Shaping a nanobody against a JAB domain protein

A histidine supplies the only aromatic ring at this site on the target, a JAB domain-containing protein from Xanthomonadaceae. Around it lies a mostly helical surface of aliphatic and charged side chains. Nothing here is measured in a lab: the structures are predicted, and each effect is judged from the modelled interface.

Target: MGDPDSCGAYFRLRLGNEEREHFEAAFLDSRNRLIATERLFSGTIDGAQVSPRIVAQRALALNATAVVLAHNHPSGHPEPSSADRAITAHLKDILQILDVRLLDHFVVTADQAVSLAVRGML

Starting nanobody: QVQLQESGGGLVQAGGSLRLSCAASGNLSRFELVGWYRQAPGKEREFVAGIFIDRSTLYADSVKGRFTISRDNAKNTVYLQMNSLKPEDTAVYYCAVVPKYRPDNTGKQIYWGQGTQVTVSS

A model of the two together, with the target as the first chain:
Amino acid sequence: MGDPDSCGAYFRLRLGNEEREHFEAAFLDSRNRLIATERLFSGTIDGAQVSPRIVAQRALALNATAVVLAHNHPSGHPEPSSADRAITAHLKDILQILDVRLLDHFVVTADQAVSLAVRGML
Amino acid sequence: QVQLQESGGGLVQAGGSLRLSCAASGNLSRFELVGWYRQAPGKEREFVAGIFIDRSTLYADSVKGRFTISRDNAKNTVYLQMNSLKPEDTAVYYCAVVPKYRPDNTGKQIYWGQGTQVTVSS
């Protein structure tokens, strides 16, 4: 997971053709090498259904020092919503308590992966 | 907006115990996560322990089995019981909080205390 384009392509392969919304996390070590990718939630992503506790528990269990988040929009609309931005900010604060860096969040469609970090939304 | 007051620090001999307190303004039910960090001079800040609103707990490996985090909602206080203290536990200990998720808030929502010194002599 060395750069946004490679990371975006990775998540497009995993999520780009999914018919339901899924929320995934890639857990990284201190050299930003992939430890594991986990699908943590499926269904409408509105923030209230994404569990900060589960993300935190998996990060510590895997000894991750960084996390990249992703979810898909089956509608094909790639723009991050206000809800997407709100859950990202919340998880960033939760992970910061645990000394874990949130590096990016990708919104994924079949055609593209939009990085919140590149958009200045992180 | 959120005021945090740490207390309970001090000087203790190796093998001893201390209990730190983090008192928050208002109701603890406002917070998704309350955490403890520590930082020794010239060292990186590190996560110590955290407790979620549902009372689920997380611990850094270096303190697991020796430290216990708990919360008293009636007193709006989170405690860190530190047993079997070692000289390497010497640090300034900070509490920090993240409020409950809000879907319309994209801003940073993490609040820090000012710290309390813990010194463990050999």

Numbering is sequential along each chain and follows no antibody scheme. Each round modifies the baseline, the best design so far.

Round 1 combines F52I in CDR2 with V97F and T106S in CDR3, and predicted affinity decreases sharply. In the baseline, the binder's Phe52 rests on target Pro52, Arg53, Ala56 and Ile94, and its Thr106 on target Arg85 and Ala86. Binder Val97 only grazes target Ile97. The variant has no reliable pose, so the cause stays open.

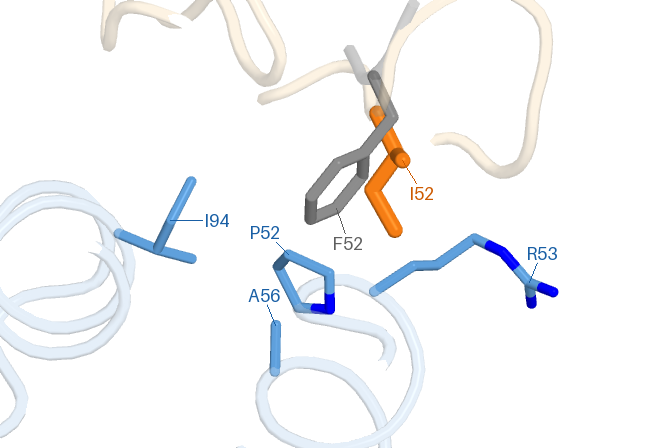
F52I, with the variant laid onto the earlier pose, shows the old side chain in gray, the new in orange, and target Pro52, Arg53, Ala56 and Ile94 in blue. Dashes in these pictures mark polar contacts in a single prediction; some don't hold up in repeat predictions, and the text doesn't count them.

Round 2 makes S56Q in CDR2 and V97W and N105L in CDR3, for a large predicted loss. Binder Ser56 originally lies against target Arg53, while Asn105 brushes target Ala86. The variant cannot be placed confidently. Both rounds so far put a ring at binder position 97, which may lack room for one.

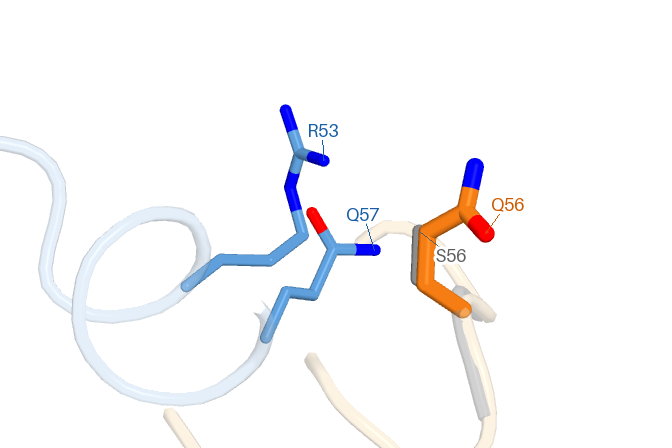
S56Q is shown near target Arg53 and Gln57.

Round 3 tries D104E, Q109N and I110L, all in CDR3. Predicted affinity falls steeply. Binder Asp104 has no lasting target contact, but Gln109 makes a backbone hydrogen bond to target Asp93, and Ile110 sits against Asp93, Gln96 and Ile97. Conservative as these substitutions look, they leave no dependable pose to interpret.

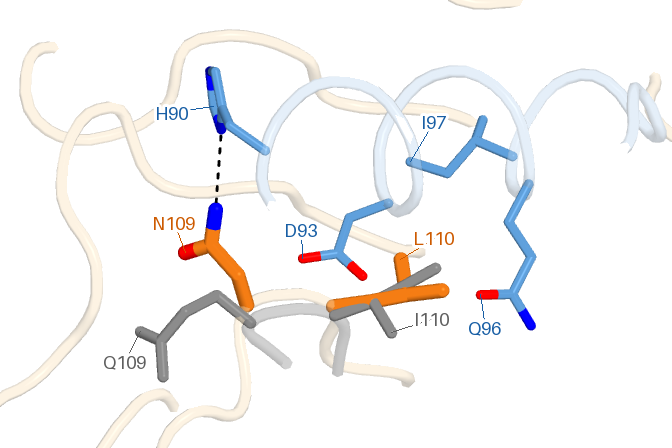
I110L and Q109N appear with target His90, Asp93, Gln96 and Ile97.

Round 4 pairs S56E in CDR2 with Y101F and N105H in CDR3, and predicted affinity decreases. Binder Tyr101 spans target Gly47, Ala48, Ala86, Ile87 and His90. Phenylalanine, lacking the hydroxyl, keeps all but Ala48. Glu56 and His105 retain their predecessors' contacts, while binder Thr106 leaves target Arg85. Thinner CDR3 packing may be responsible.

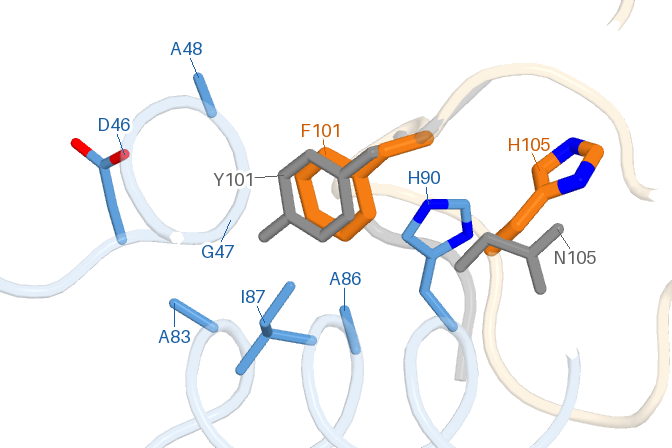
Y101F and N105H are drawn with target residues including Gly47, Ala48, Ala86 and His90.

Round 5 makes L33W in CDR1 and D54E in CDR2. Predicted affinity increases, and both enter the baseline. The binder's tryptophan covers target Ile97 and Leu98, where leucine covered Ile94 and Ile97. Glu54 keeps the salt bridge to target Arg53 and now also packs against it, plausibly thanks to its extra methylene. That may outweigh losses elsewhere, including binder Tyr37's hydrogen bond to the target's Gln96 backbone.

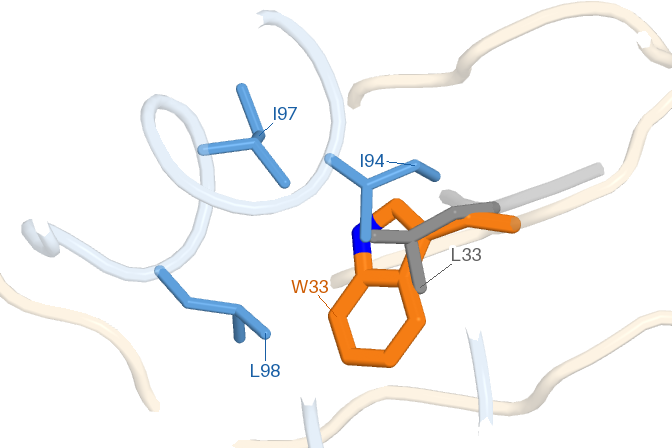
L33W is shown beside target Ile94, Ile97 and Leu98.

Round 6 applies E54D in CDR2 and Q109Y in CDR3, giving a large predicted loss. Binder Asp54 holds the salt bridge to target Arg53 without the packing, and Tyr109 merely preserves the backbone bond to target Asp93. Binder Arg102 gains a salt bridge to Asp93, but Tyr101 leaves target Ala86, Ile87 and His90. Either this CDR3 shift or the shorter acid could be costly.

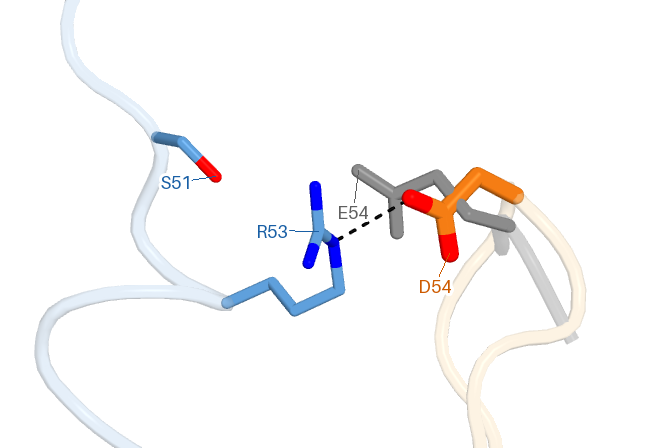
E54D appears with target Ser51 and Arg53.

Round 7 brings W33L in CDR1 together with P99R and Q109Y in CDR3. The result is a predicted gain, and all three are carried forward. Binder Leu33 returns to target Ile94 and Ile97. Where Pro99 hardly reached target His90, Arg99 makes a backbone hydrogen bond to it. Tyr109 keeps its bond to target Asp93 and this time lies across Ala89, His90 and Asp93, so its fit seems to depend on its neighbours. In the framework, binder Phe47 gains contact with target Ile97 and a backbone bond to Asp99.

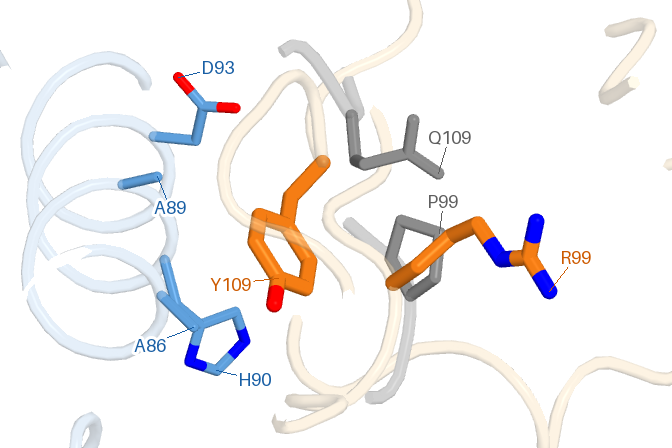
Q109Y and P99R are drawn with target Ala86, Ala89, His90 and Asp93.

Round 8 tests G35L in CDR1 and S56N in CDR2, and predicted affinity drops sharply. Both binder positions go from glancing contact to packing, Leu35 on target Ile97 and Asn56 on Arg53. However, binder Leu33 and Phe47 lose Ile97, and Phe47 also loses target Leu98. The added leucine seems to crowd out its neighbours.

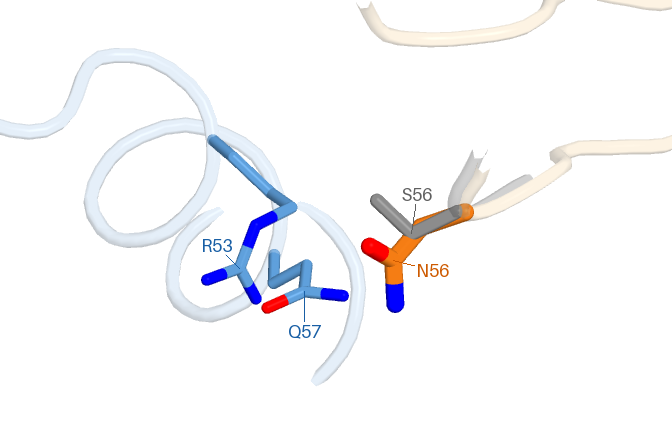
S56N is shown near target Arg53 and Gln57.

Round 9 combines G35L with E54D, for another large predicted loss. Binder Leu35 again meets target Ile97 while Leu33 and Phe47 let go of it, which supports the crowding explanation. Binder Asp54 also gives up packing on target Arg53, though the salt bridge survives.

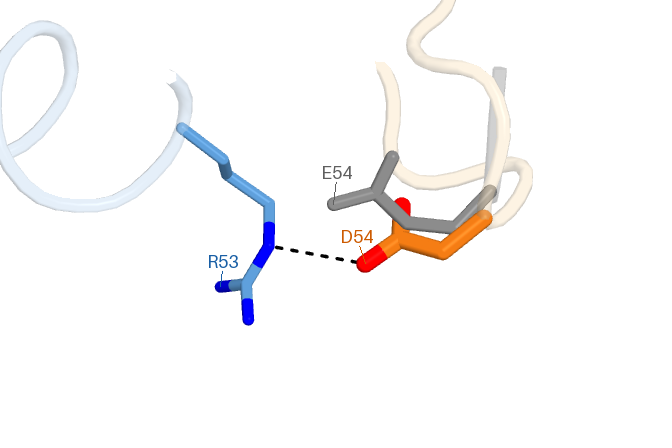
E54D appears beside target Arg53.

Round 10 makes F52P and Y59Q in CDR2 and I110L in CDR3. Predicted affinity decreases. The binder's proline abandons the patch its phenylalanine covered, target Pro52, Arg53 and Ala56, and Gln59 loses a faint touch on target Leu60. Leu110, branched differently from isoleucine, keeps target Asp93 and Gln96 but misses Ile97. Binder Arg55 also approaches target Arg53, a potentially repulsive pairing.

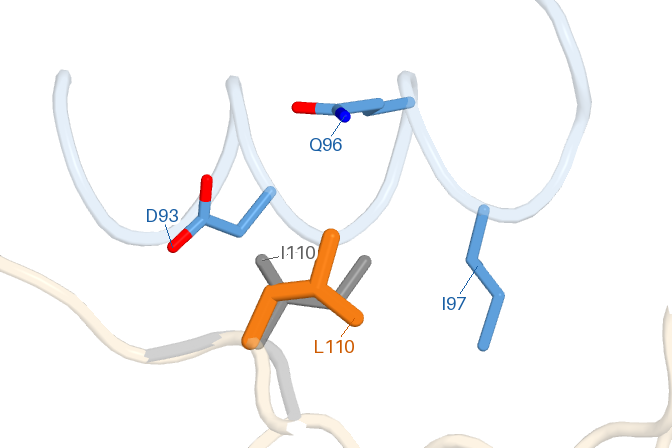
I110L is drawn with target Asp93, Gln96 and Ile97.

Round 11 introduces F52D and E54Q in CDR2 and P103S in CDR3, and the predicted loss is large. Binder Pro103 only skims target Ser82 and Ala86. No trustworthy pose emerges, but aspartate is a poor substitute for a packing ring, and neutral glutamine cannot form a salt bridge with target Arg53.

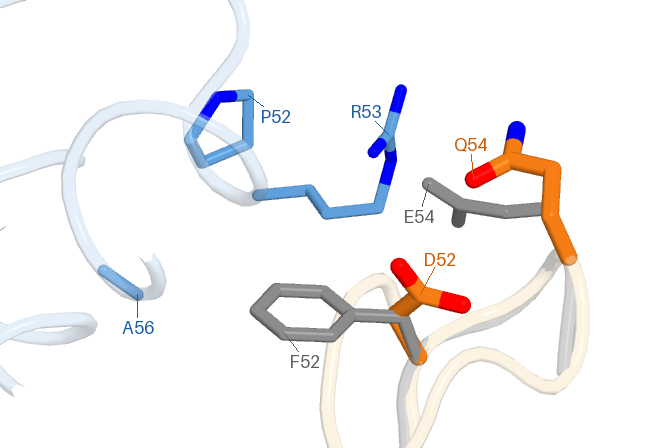
F52D and E54Q, with the variant laid onto the earlier pose, are shown at target Pro52, Arg53 and Ala56.

Round 12 tries Y59W in CDR2 with Y101T and Y109T in CDR3. Predicted affinity decreases greatly. Binder Tyr59 is marginal to the interface, whereas Tyr101 and Tyr109 both contact target His90. Threonine is probably too small to replace either ring, though the variant's placement is too uncertain to tell.

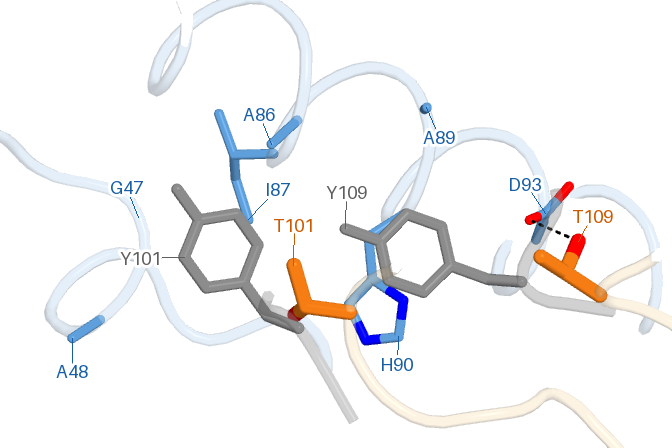
Y101T and Y109T appear with target residues including Gly47, Ile87, His90 and Asp93.

Round 13 makes L33W in CDR1 and P103L in CDR3, giving a large predicted loss. With no credible pose, contacts cannot explain it. Tryptophan was accommodated in round 5, so it may suit the present CDR3 less well, or the binder's loop may need its rigid proline.

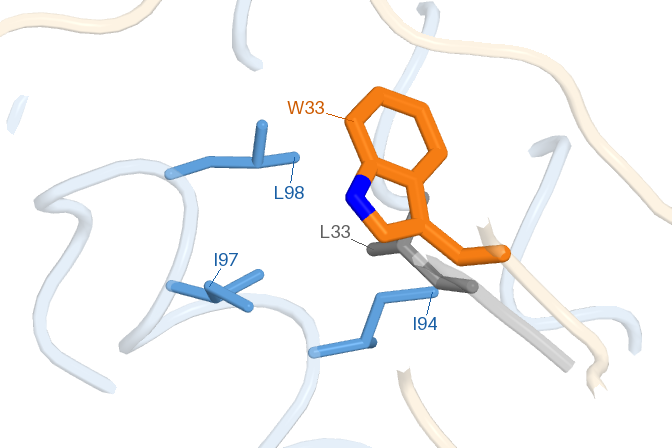
L33W is drawn with target Ile94, Ile97 and Leu98.

Round 14 pairs E32G in CDR1 with R102N in CDR3, and predicted affinity falls steeply. Binder Glu32 lies against target Pro52, His90 and Ile94, and glycine holds none of them. Asn102 grazes target Ala86 just as arginine did, so the missing glutamate side chain is the likelier cause.

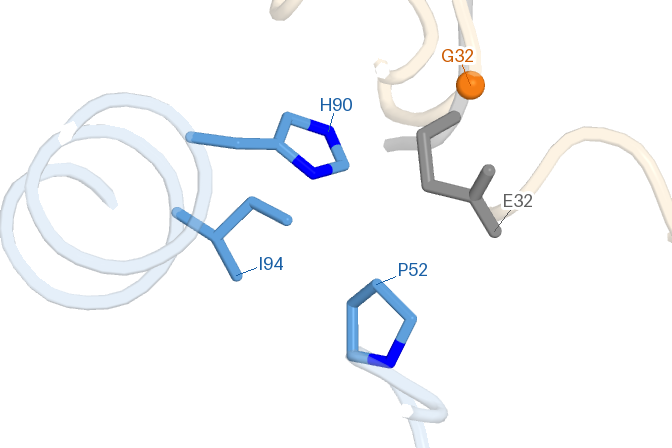
E32G is shown with target Pro52, His90 and Ile94.

Round 15 applies Y101R, T106Y and Y109R in CDR3. The predicted loss is large, and the pose becomes uncertain. The binder again loses both rings at target His90, and it puts extra bulk where threonine met target Arg85 and Ala86. Flexible, charged arginines probably cover this surface poorly.

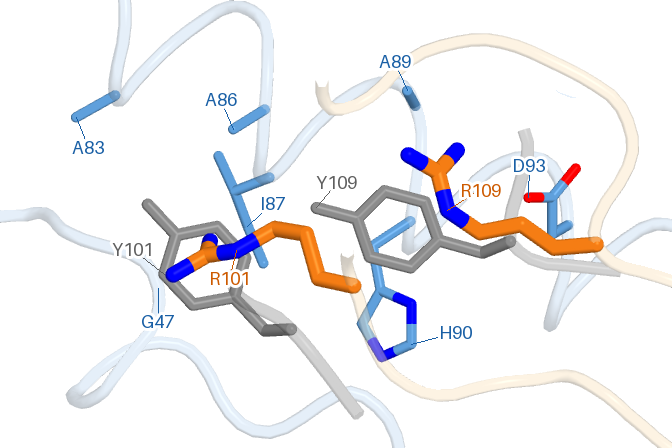
Y101R and Y109R appear with target residues including Ala86, Ile87, His90 and Asp93.

Round 16 makes R102Q and T106S in CDR3, and predicted affinity is essentially unchanged, so the baseline stays. Binder Gln102 still brushes target Ala86. Ser106, a methyl group smaller than threonine, keeps target Arg85 but loses Ala86, apparently at little cost.

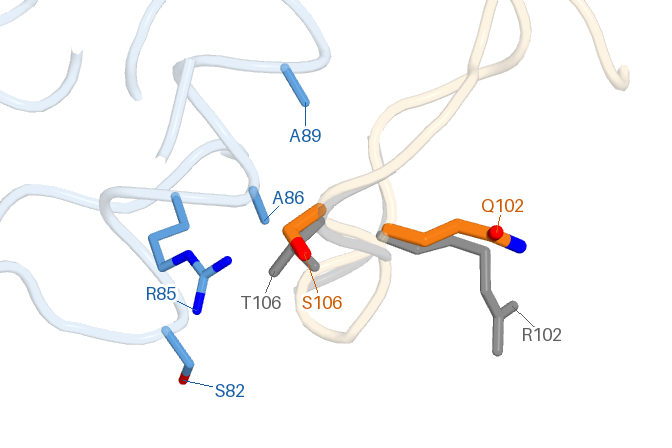
T106S and R102Q are drawn with target Ser82, Arg85, Ala86 and Ala89.

The best design overall comes from round 7. It differs from the start by D54E, P99R and Q109Y, and has a confidently modelled interface and a large predicted gain in affinity.

Final nanobody: QVQLQESGGGLVQAGGSLRLSCAASGNLSRFELVGWYRQAPGKEREFVAGIFIERSTLYADSVKGRFTISRDNAKNTVYLQMNSLKPEDTAVYYCAVVRKYRPDNTGKYIYWGQGTQVTVSS

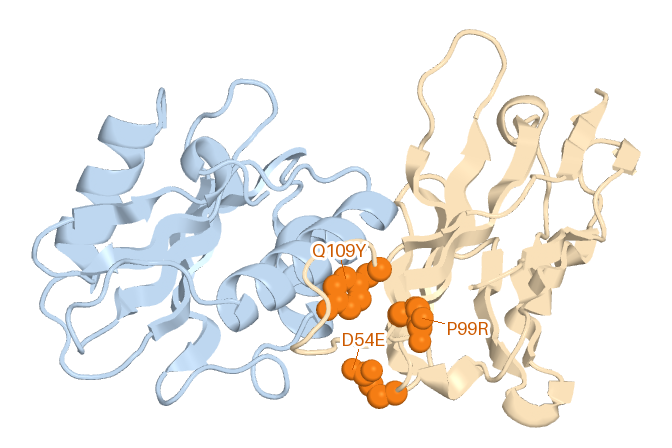
The final complex shows the target in pale blue, the binder in pale orange, and side chains that differ from the start as orange spheres.

The predictions favor a binder that surrounds target His90 with tyrosines at 101 and 109, the side chain of Glu32 and a backbone hydrogen bond from Arg99. Target Ile94, Ile97 and Leu98 suit hydrophobic partners, shared among binder Leu33, Phe47, Leu58, Val98 and Ile110. At target Arg53, the preferred arrangement is a glutamate at binder position 54, long enough both to pair and to pack, with Phe52 alongside. Binder positions 102 and 106 tolerate modest changes.

The predictions disfavor designs that add bulk at binder Gly35 or Val97, strip the side chain from Glu32, or give up the rings at 52, 101 and 109. Since every round changes several residues, these individual preferences remain inferences.